# Mutating a minibinder against a DUF669 domain-containing protein

The target was a DUF669 domain-containing protein from uncultured Trichococcus sp.

Target sequence: MINRNIRNNDGMKNMQPNDSKKGMAGQQGIYRLQDFDKGAREGWNNFTILDAKPDSIKTVQGEVSVISLSIELIDKDDSSYREVLTNYLLFVDTSYNTPFYQFALAVMAVRNTDYLDANELVGMKGTANLSYYQPKNKDVTYPKLTSWSFRISEQEMNEALDQYLDDIDQAEDDMDWSGEF

Starting binder sequence: SLKEEYKATLKKYREAANKLKAQIKRFAEEKPKMSESEKHAETRSIAFQIHFLQQARIAFDKKVAEELKQ

Here is the predicted structure of the unmutated complex.
């Protein structure tokens, strides 16, 4: 059931494109429904990490480390479906193939590091799949982001491999073989 | 010898890197026919493979350098 019973008071076909969001102001205090964001939609979304803070939360098993993210989501097909998720909790769990494991590897792949630094996440962009899940025996639905792919261009990929190949060409000469034999 | 094993392993890394370059080229050619899900998965797969290749070489170079100190 729609909570507000807000009626589209315009009803007209003569709608103007409006890609302005937060700064949109109604003329003389009038704000039209067609200019309101529709919230996030399941499926593929473009994301931007707006904030990332290491934190901990208390659970029944004790304190658990998290990264609390603020993430802007914009639907890939229709940008009117957009939302900022605040306090999206990424539970720190380095076990194989956990959500954290998958997220961290995706970050490390484009940053070419062997570590994840939460402070370097702000401003990172990419695509991910949005779905919603309900934990067992709970009457609450949570957003879930999966299949994280951080932005990397074909040119950036080729440049990384070209550098790798150049480094291989020099690798034997760079190693100190004086102890061999 | 350790040096010859090193050269043989570097040859394998070179071959893997060249295969990834070919994969990127094929991906660019196939993109117009791919769904968003397929493009997303391929980009992610290639990025992960490049990263793992880089990390594998770093780990291998460290191992060889340590053996040379013995």
């Amino acid at each position: 059931m729609i909570n507000r019973n807000i009626r589209n008071n315009d009803g007209m076909k003569n709608m103007q494109p409006n890609d302005s969001k937060k700064g949109m102001a109604g003329q003389q205090g009038i704000y039209r429904l067609q200019d309101f964001d529709k919230g996030a939609r399941e499926g593929w979304n473009n994301f931007t990490i707006l904030d990332a803070k290491p934190d901990s939360i208390k659970t029944v098993q004790g304190e658990v480390s998290v990264i609390s993210l603020s993430i802007e989501l914009i639907d890939k097909d229709d940008s009117s479906y957009r939302e900022v998720l605040t306090n999206y909790l990424l539970f720190v769990d380095t076990s194989y193939n956990t959500p954290f494991y998958q997220f961290a590897l995706a970050v490390m792949a484009v940053r070419n590091t062997d570590y994840l630094d939460a402070n370097e996440l702000v401003g990172m962009k990419g695509t991910a799949n949005l779905s919603y899940y309900q934990p067992k025996n709970k009457d609450v639905t949570y957003p879930k982001l999966t299949s994280w792919s951080f932005r990397i261009s074909e040119q950036e990929m080729n440049e990384a491999l070209d550098q790798y190949l150049d480094d291989i060409d020099q690798a034997e000469d760079d190693m100190d073989w004086s102890g061999e034999f | 010898s350790l040096k010859e094993e090193y050269k043989a392993t570097l040859k394998k890394y070179r071959e893997a890197a060249n295969k990834l370059k070919a994969q990127i080229k094929r991906f660019a050619e196939e993109k117009p026919k791919m769904s968003e899900s397929e493009k997303h998965a391929e980009t992610r797969s290639i990025a992960f493979q490049i990263h793992f290749l880089q990390q594998a070489r770093i780990a291998f170079d460290k191992k060889v350098a340590e053996e040379l100190k013995q």

All structures and outcomes here are computed predictions, untested by experiment.

## Candidate 1: H40N

His40, on the binder's second helix, lay against the target's Trp44 and Ser149 and hydrogen-bonded to Thr127 and the Ser147 backbone. With asparagine there, predicted binding was essentially unchanged, so the starting design remained the template, the best design so far. Asn40 kept the Thr127 bond and Ser149 contact, apparently enough to stand in for the ring.

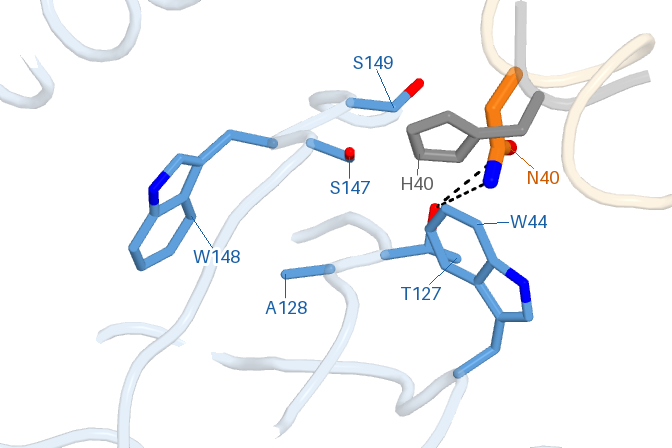
H40N, with the old side chain gray, the new one orange, and target residues including Trp44, Thr127 and Ser147 blue. The close-ups each come from a single predicted structure, whose polar contacts are dashed; some don't hold up in repeat predictions, and the text doesn't count them.

## Candidate 2: Q55Y

Gln55, further along that helix, only grazed target residues Asn112, Thr113 and Asp114. The tyrosine mutant ranked worse. Tyr55 hydrogen-bonded to the Thr113 and Asp114 backbone, but binder residues 44, 51 and 57 lost contacts, suggesting that the ring disturbed the surrounding fit.

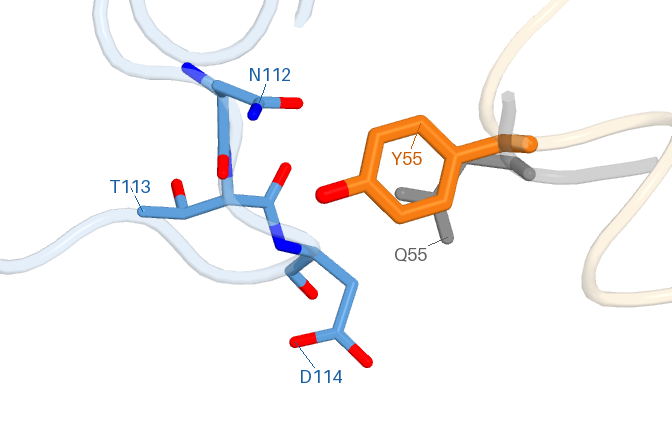
Q55Y beside target residues Asn112, Thr113 and Asp114.

## Candidate 3: Y13N and H51Y

Tyr13, on the first helix, rested on the target's Tyr164. His51, on the second, touched Met108, Ala109 and Asn112 and hydrogen-bonded to the Met108 and Thr113 backbone. Computed binding went up, and the double mutant became the template. Asn13 still met Tyr164, while Tyr51 kept the packing and the Thr113 bond. The larger ring may suit this partly nonpolar patch, but neither mutation can be credited alone.

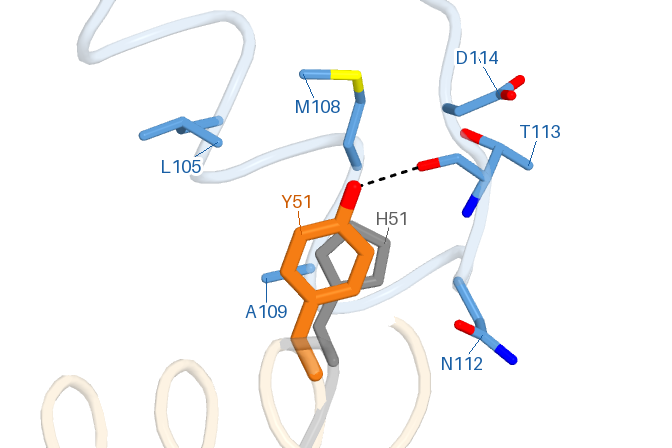
H51Y among target residues Met108, Ala109, Asn112 and Thr113.

## Candidate 4: Q54E

The binder's Gln54 lightly brushed the target's Asn112, Ala160 and Tyr164. Glutamate was computed to be strongly unfavorable. It lay against Tyr164 but brought a negative charge near the target's Asp167, a likely source of repulsion.

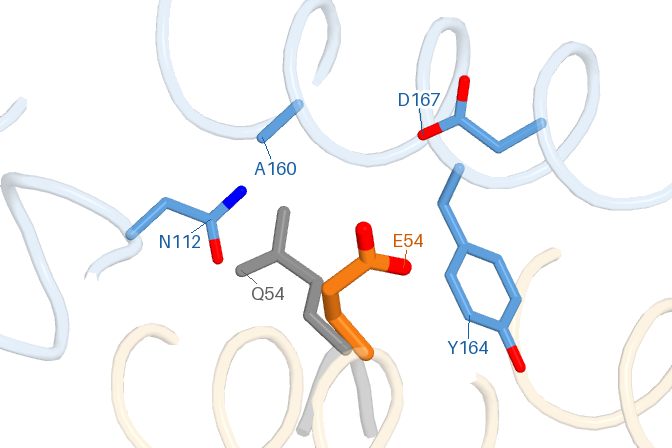
Q54E near target residues Tyr164 and Asp167.

## Candidate 5: R44T

Arg44 of the binder hydrogen-bonded to the target's Trp148 backbone and contacted Ser149. Substituting threonine reduced predicted binding. Thr44 bonded to Ser149 instead, and was probably too short to cover this loop as arginine had.

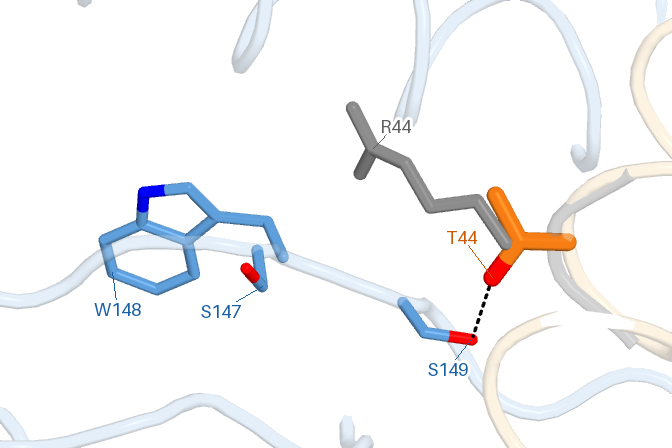
R44T beside target residues Ser147, Trp148 and Ser149.

## Candidate 6: K7M and E36A

In the binder's first helix, Lys7 touched the target's Met175; in the second, Glu36 formed a salt bridge with Lys76. Together the mutations ranked lower. Met7 added contact with Glu172, but Ala36 scarcely reached Lys76. Losing the charge pair is a plausible cause, though it was not tested separately.

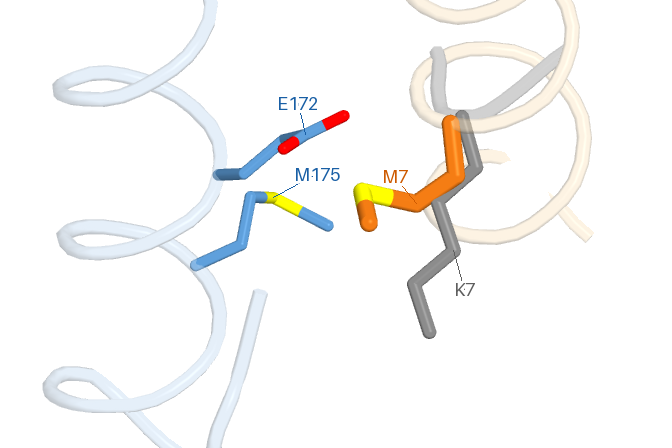
K7M with target residues Glu172 and Met175.

## Candidate 7: Y6W

The binder's Tyr6 sat against Ala171, Met175 and Phe181 near the target's C-terminus. Tryptophan made little difference to computed binding and was not kept. It traded Phe181 for Glu172 and Trp177, suggesting that this end of the target could adapt to either ring.

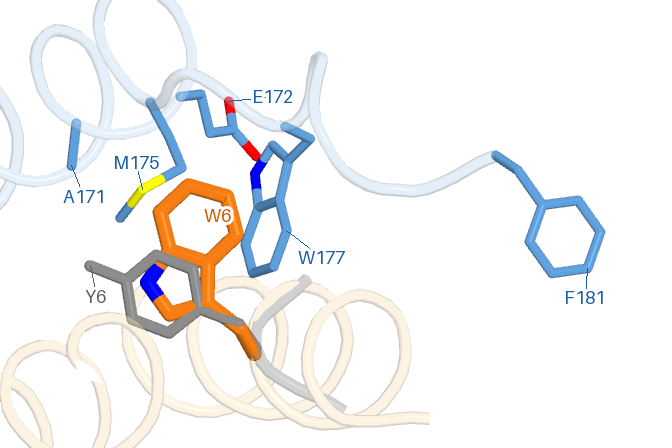
Y6W among target residues Ala171, Met175, Trp177 and Phe181.

## Candidate 8: Q54T

Threonine replaced the binder's Gln54, which skimmed the target's Asn112, Ala160 and Tyr164. Computed binding went down. Thr54 was neutral and contacted Asn112, so charge could not be this position's only constraint; glutamine's length or amide may also matter.

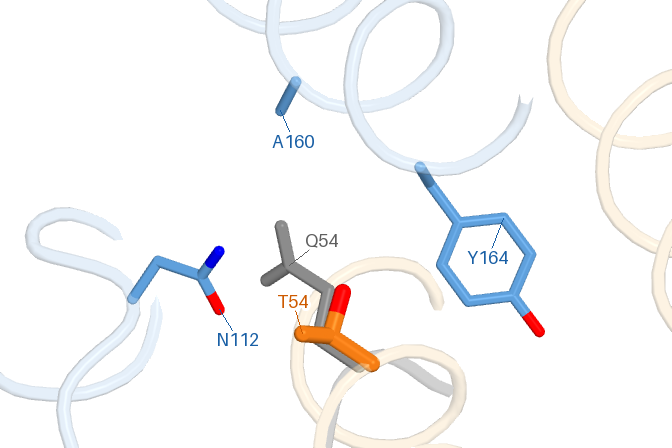
Q54T with target residues Asn112, Ala160 and Tyr164.

## Candidate 9: H40N

In the template carrying Y13N and H51Y, His40 touched the target's Trp44, Thr127 and Ser149 and hydrogen-bonded to the Ser147 backbone. This time asparagine improved predicted binding and was carried forward. Asn40 bonded to both Thr127 and Ser147, and the binder's Glu36 gained contact with Trp44. Histidine had lacked the Thr127 bond in this background, which may explain why the same mutation fared differently.

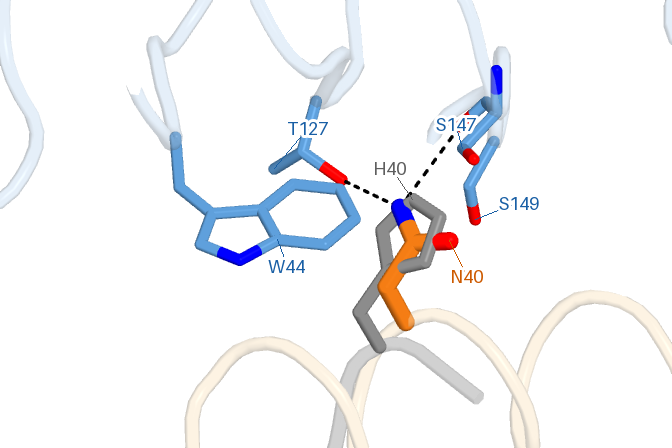
H40N facing target residues Trp44, Thr127 and Ser147.

## Candidate 10: Y51F

The binder's Tyr51 spanned the target's Met108, Ala109, Asn112 and Thr113, hydrogen-bonding to the Thr113 backbone. Phenylalanine, which lacks only the hydroxyl, ranked worse. It retained Met108 and Ala109 but lost the rest, implying that the hydroxyl tied the ring to the target loop.

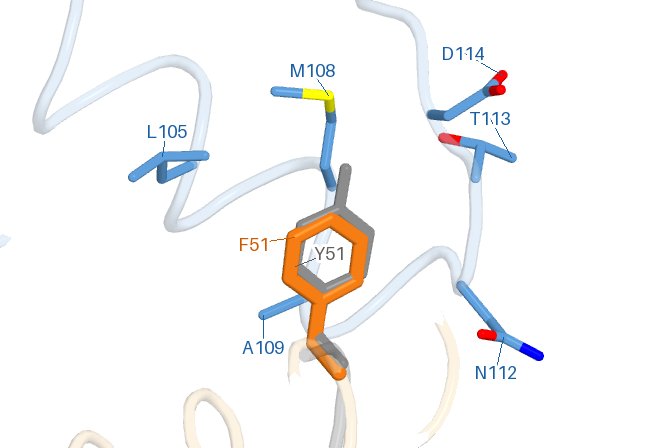
Y51F beside target residues Met108, Ala109 and Thr113.

## Candidate 11: S37N

Ser37, early in the binder's second helix, lay against the target's Trp44. With asparagine, computed binding fell sharply. The Trp44 contact survived, but the binder's Asn40 and Arg44 both lost hold of Ser147. The larger side chain may have pushed this part of the helix out of place.

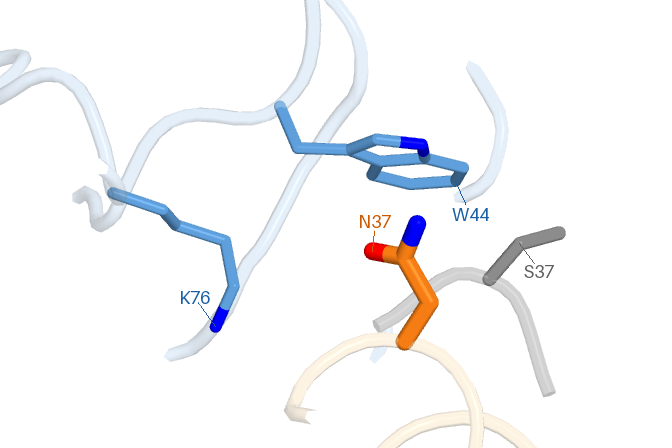
S37N near target residues Trp44 and Lys76.

## Candidate 12: K3M

Near the binder's N-terminus, Lys3 contacted the target's Met175 and Phe181. The methionine mutant ranked about level with the template, which was retained. Met3 touched only Met175, so neither the charge nor the Phe181 contact seemed important.

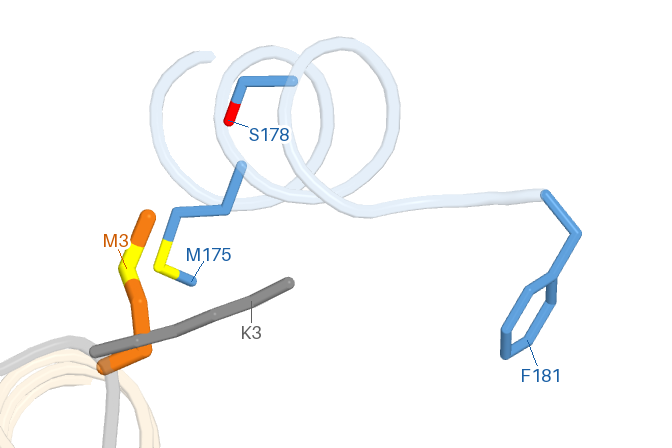
K3M with target residues Met175 and Phe181.

## Candidate 13: N40W

The binder's Asn40 touched the target's Trp44 and hydrogen-bonded to Thr127 and the Ser147 backbone. Tryptophan greatly reduced predicted binding. Its ring spread over Gly126, Thr127, Ser149, Phe150 and Arg151 but made neither bond. Broader contact apparently could not replace the polar fit of asparagine or histidine.

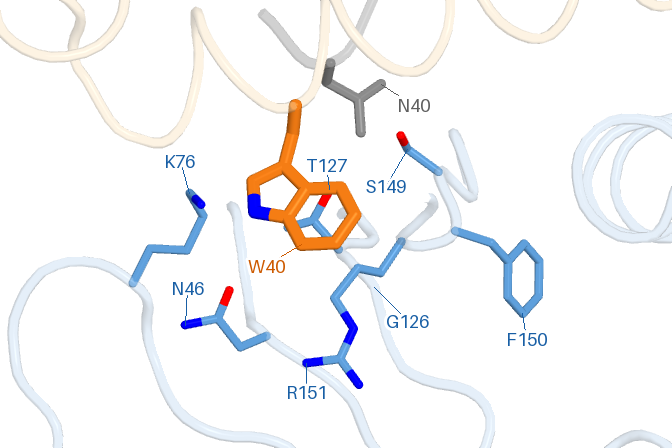
N40W against target residues Thr127, Ser149, Phe150 and Arg151.

## Candidate 14: Q54K

In this template, the binder's Gln54 rested on the target's Asn112. A lysine there ranked far lower. It left Asn112 for Ala160 and Tyr164. With both charges and the shorter threonine disfavored, the site seemed to prefer a long, neutral, polar side chain.

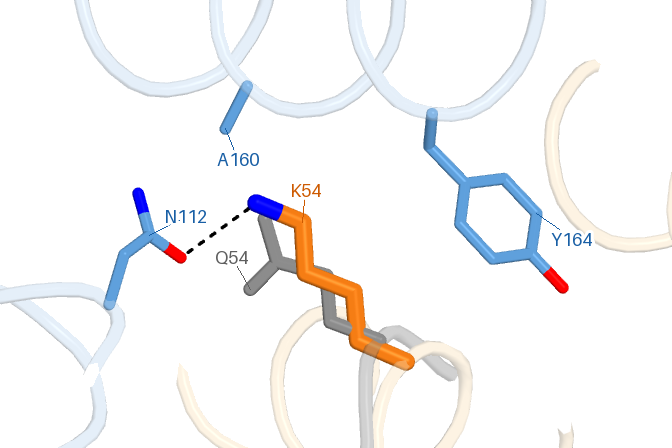
Q54K between target residues Asn112, Ala160 and Tyr164.

## Candidate 15: T43H

Thr43, on the binder's second helix, made only slight contact with the target's Ser149, Ile152 and Met157. Histidine was computed to be favorable, and this candidate became the template. His43 hydrogen-bonded to Ser149 and the Ile152 backbone while leaning on Met157. Its longer reach and ring nitrogens probably engaged partners that threonine had left unused.

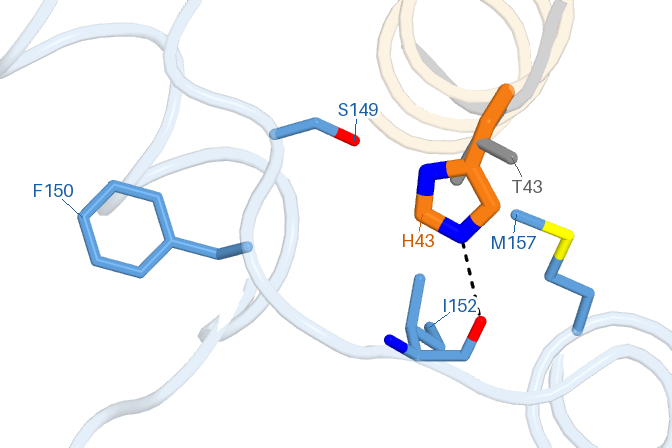
T43H with target residues Ser149, Ile152 and Met157.

## Candidate 16: K3V and F48L

The binder's Lys3 touched the target's Met175, while Phe48 covered Leu105, Ala106 and Ala109 on a target helix. Predicted binding hardly moved, and neither mutation was kept. Val3 almost lost Met175, and Leu48 held only Leu105. The smaller side chains may have sufficed, or new polar contacts from the binder's Lys7 and Lys21 may have compensated.

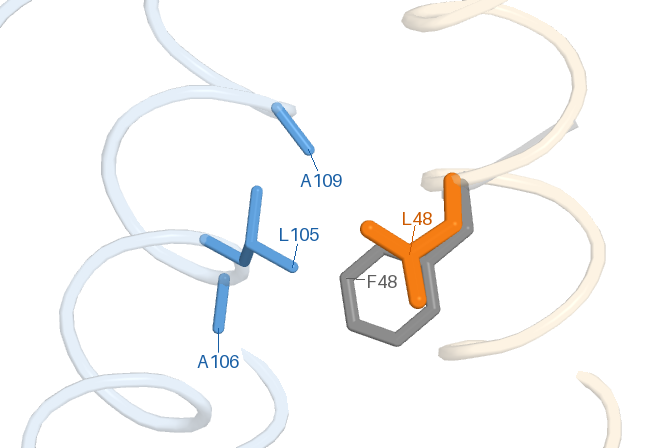
F48L over target residues Leu105, Ala106 and Ala109.

## Candidate 17: L53W

Leu53, on the binder's second helix, sat against the target's Tyr164. The tryptophan mutant ranked much worse. Trp53 still met Tyr164, while the binder's Phe52 lost Leu105. Crowding is possible, but the contacts do not explain so large a drop.

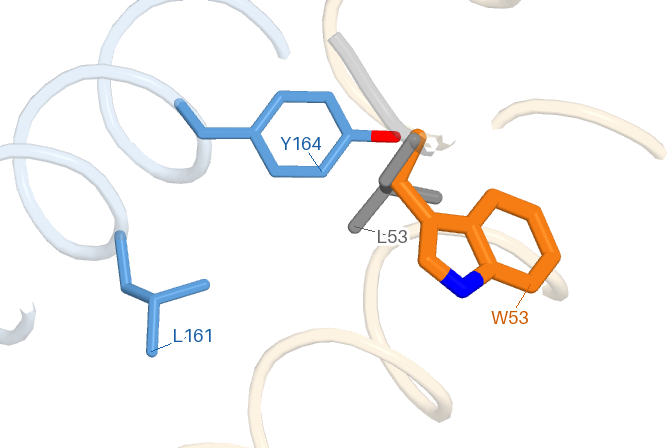
L53W beside target residues Leu161 and Tyr164.

## The final design

The best design was candidate 15, carrying Y13N, H40N, T43H and H51Y. It ranked far above the starting design, and its interface was predicted with confidence.

Final binder sequence: SLKEEYKATLKKNREAANKLKAQIKRFAEEKPKMSESEKNAEHRSIAFQIYFLQQARIAFDKKVAEELKQ

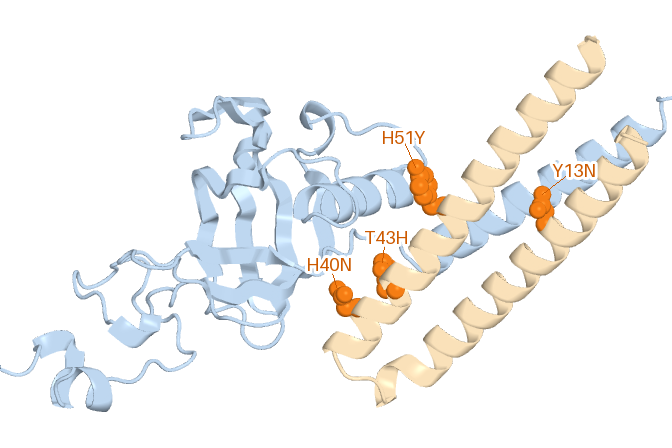
The final complex, with the target pale blue, the binder pale orange and the mutated side chains as orange spheres.

## What this target wants from a binder

The predictions favor nonpolar contact along the target helix bearing Met157, Leu161, Tyr164, Leu165 and Ile168, supplied by binder residues Leu10, Ala17, Leu20, Ile24, Ile46, Ile50 and Leu53. Phe48 and Phe52 cover the target's Leu105. Salt bridges flank this core, joining the binder's Arg14, Lys21, Lys31 and Glu36 to the target's Asp169/Glu172, Asp162, Glu154 and Lys76, respectively. Of these residues, only Glu36, Phe48 and Leu53 were mutated.

The clearest predicted preferences lie on the binder's second helix: a small serine at 37, asparagine at 40 for the target's Thr127 and Ser147, histidine at 43 for Ser149 and Ile152, a long arginine at 44, tyrosine over phenylalanine at 51 for the Thr113 backbone, and neutral glutamine at 54. Positions 3 and 6 appear more tolerant.

The predictions disfavor large aromatics at 40, 53 and 55, added bulk at 37, shortening at 44 or 54, and either charge at 54. Well-placed hydrogen bonds generally fared better than extra size.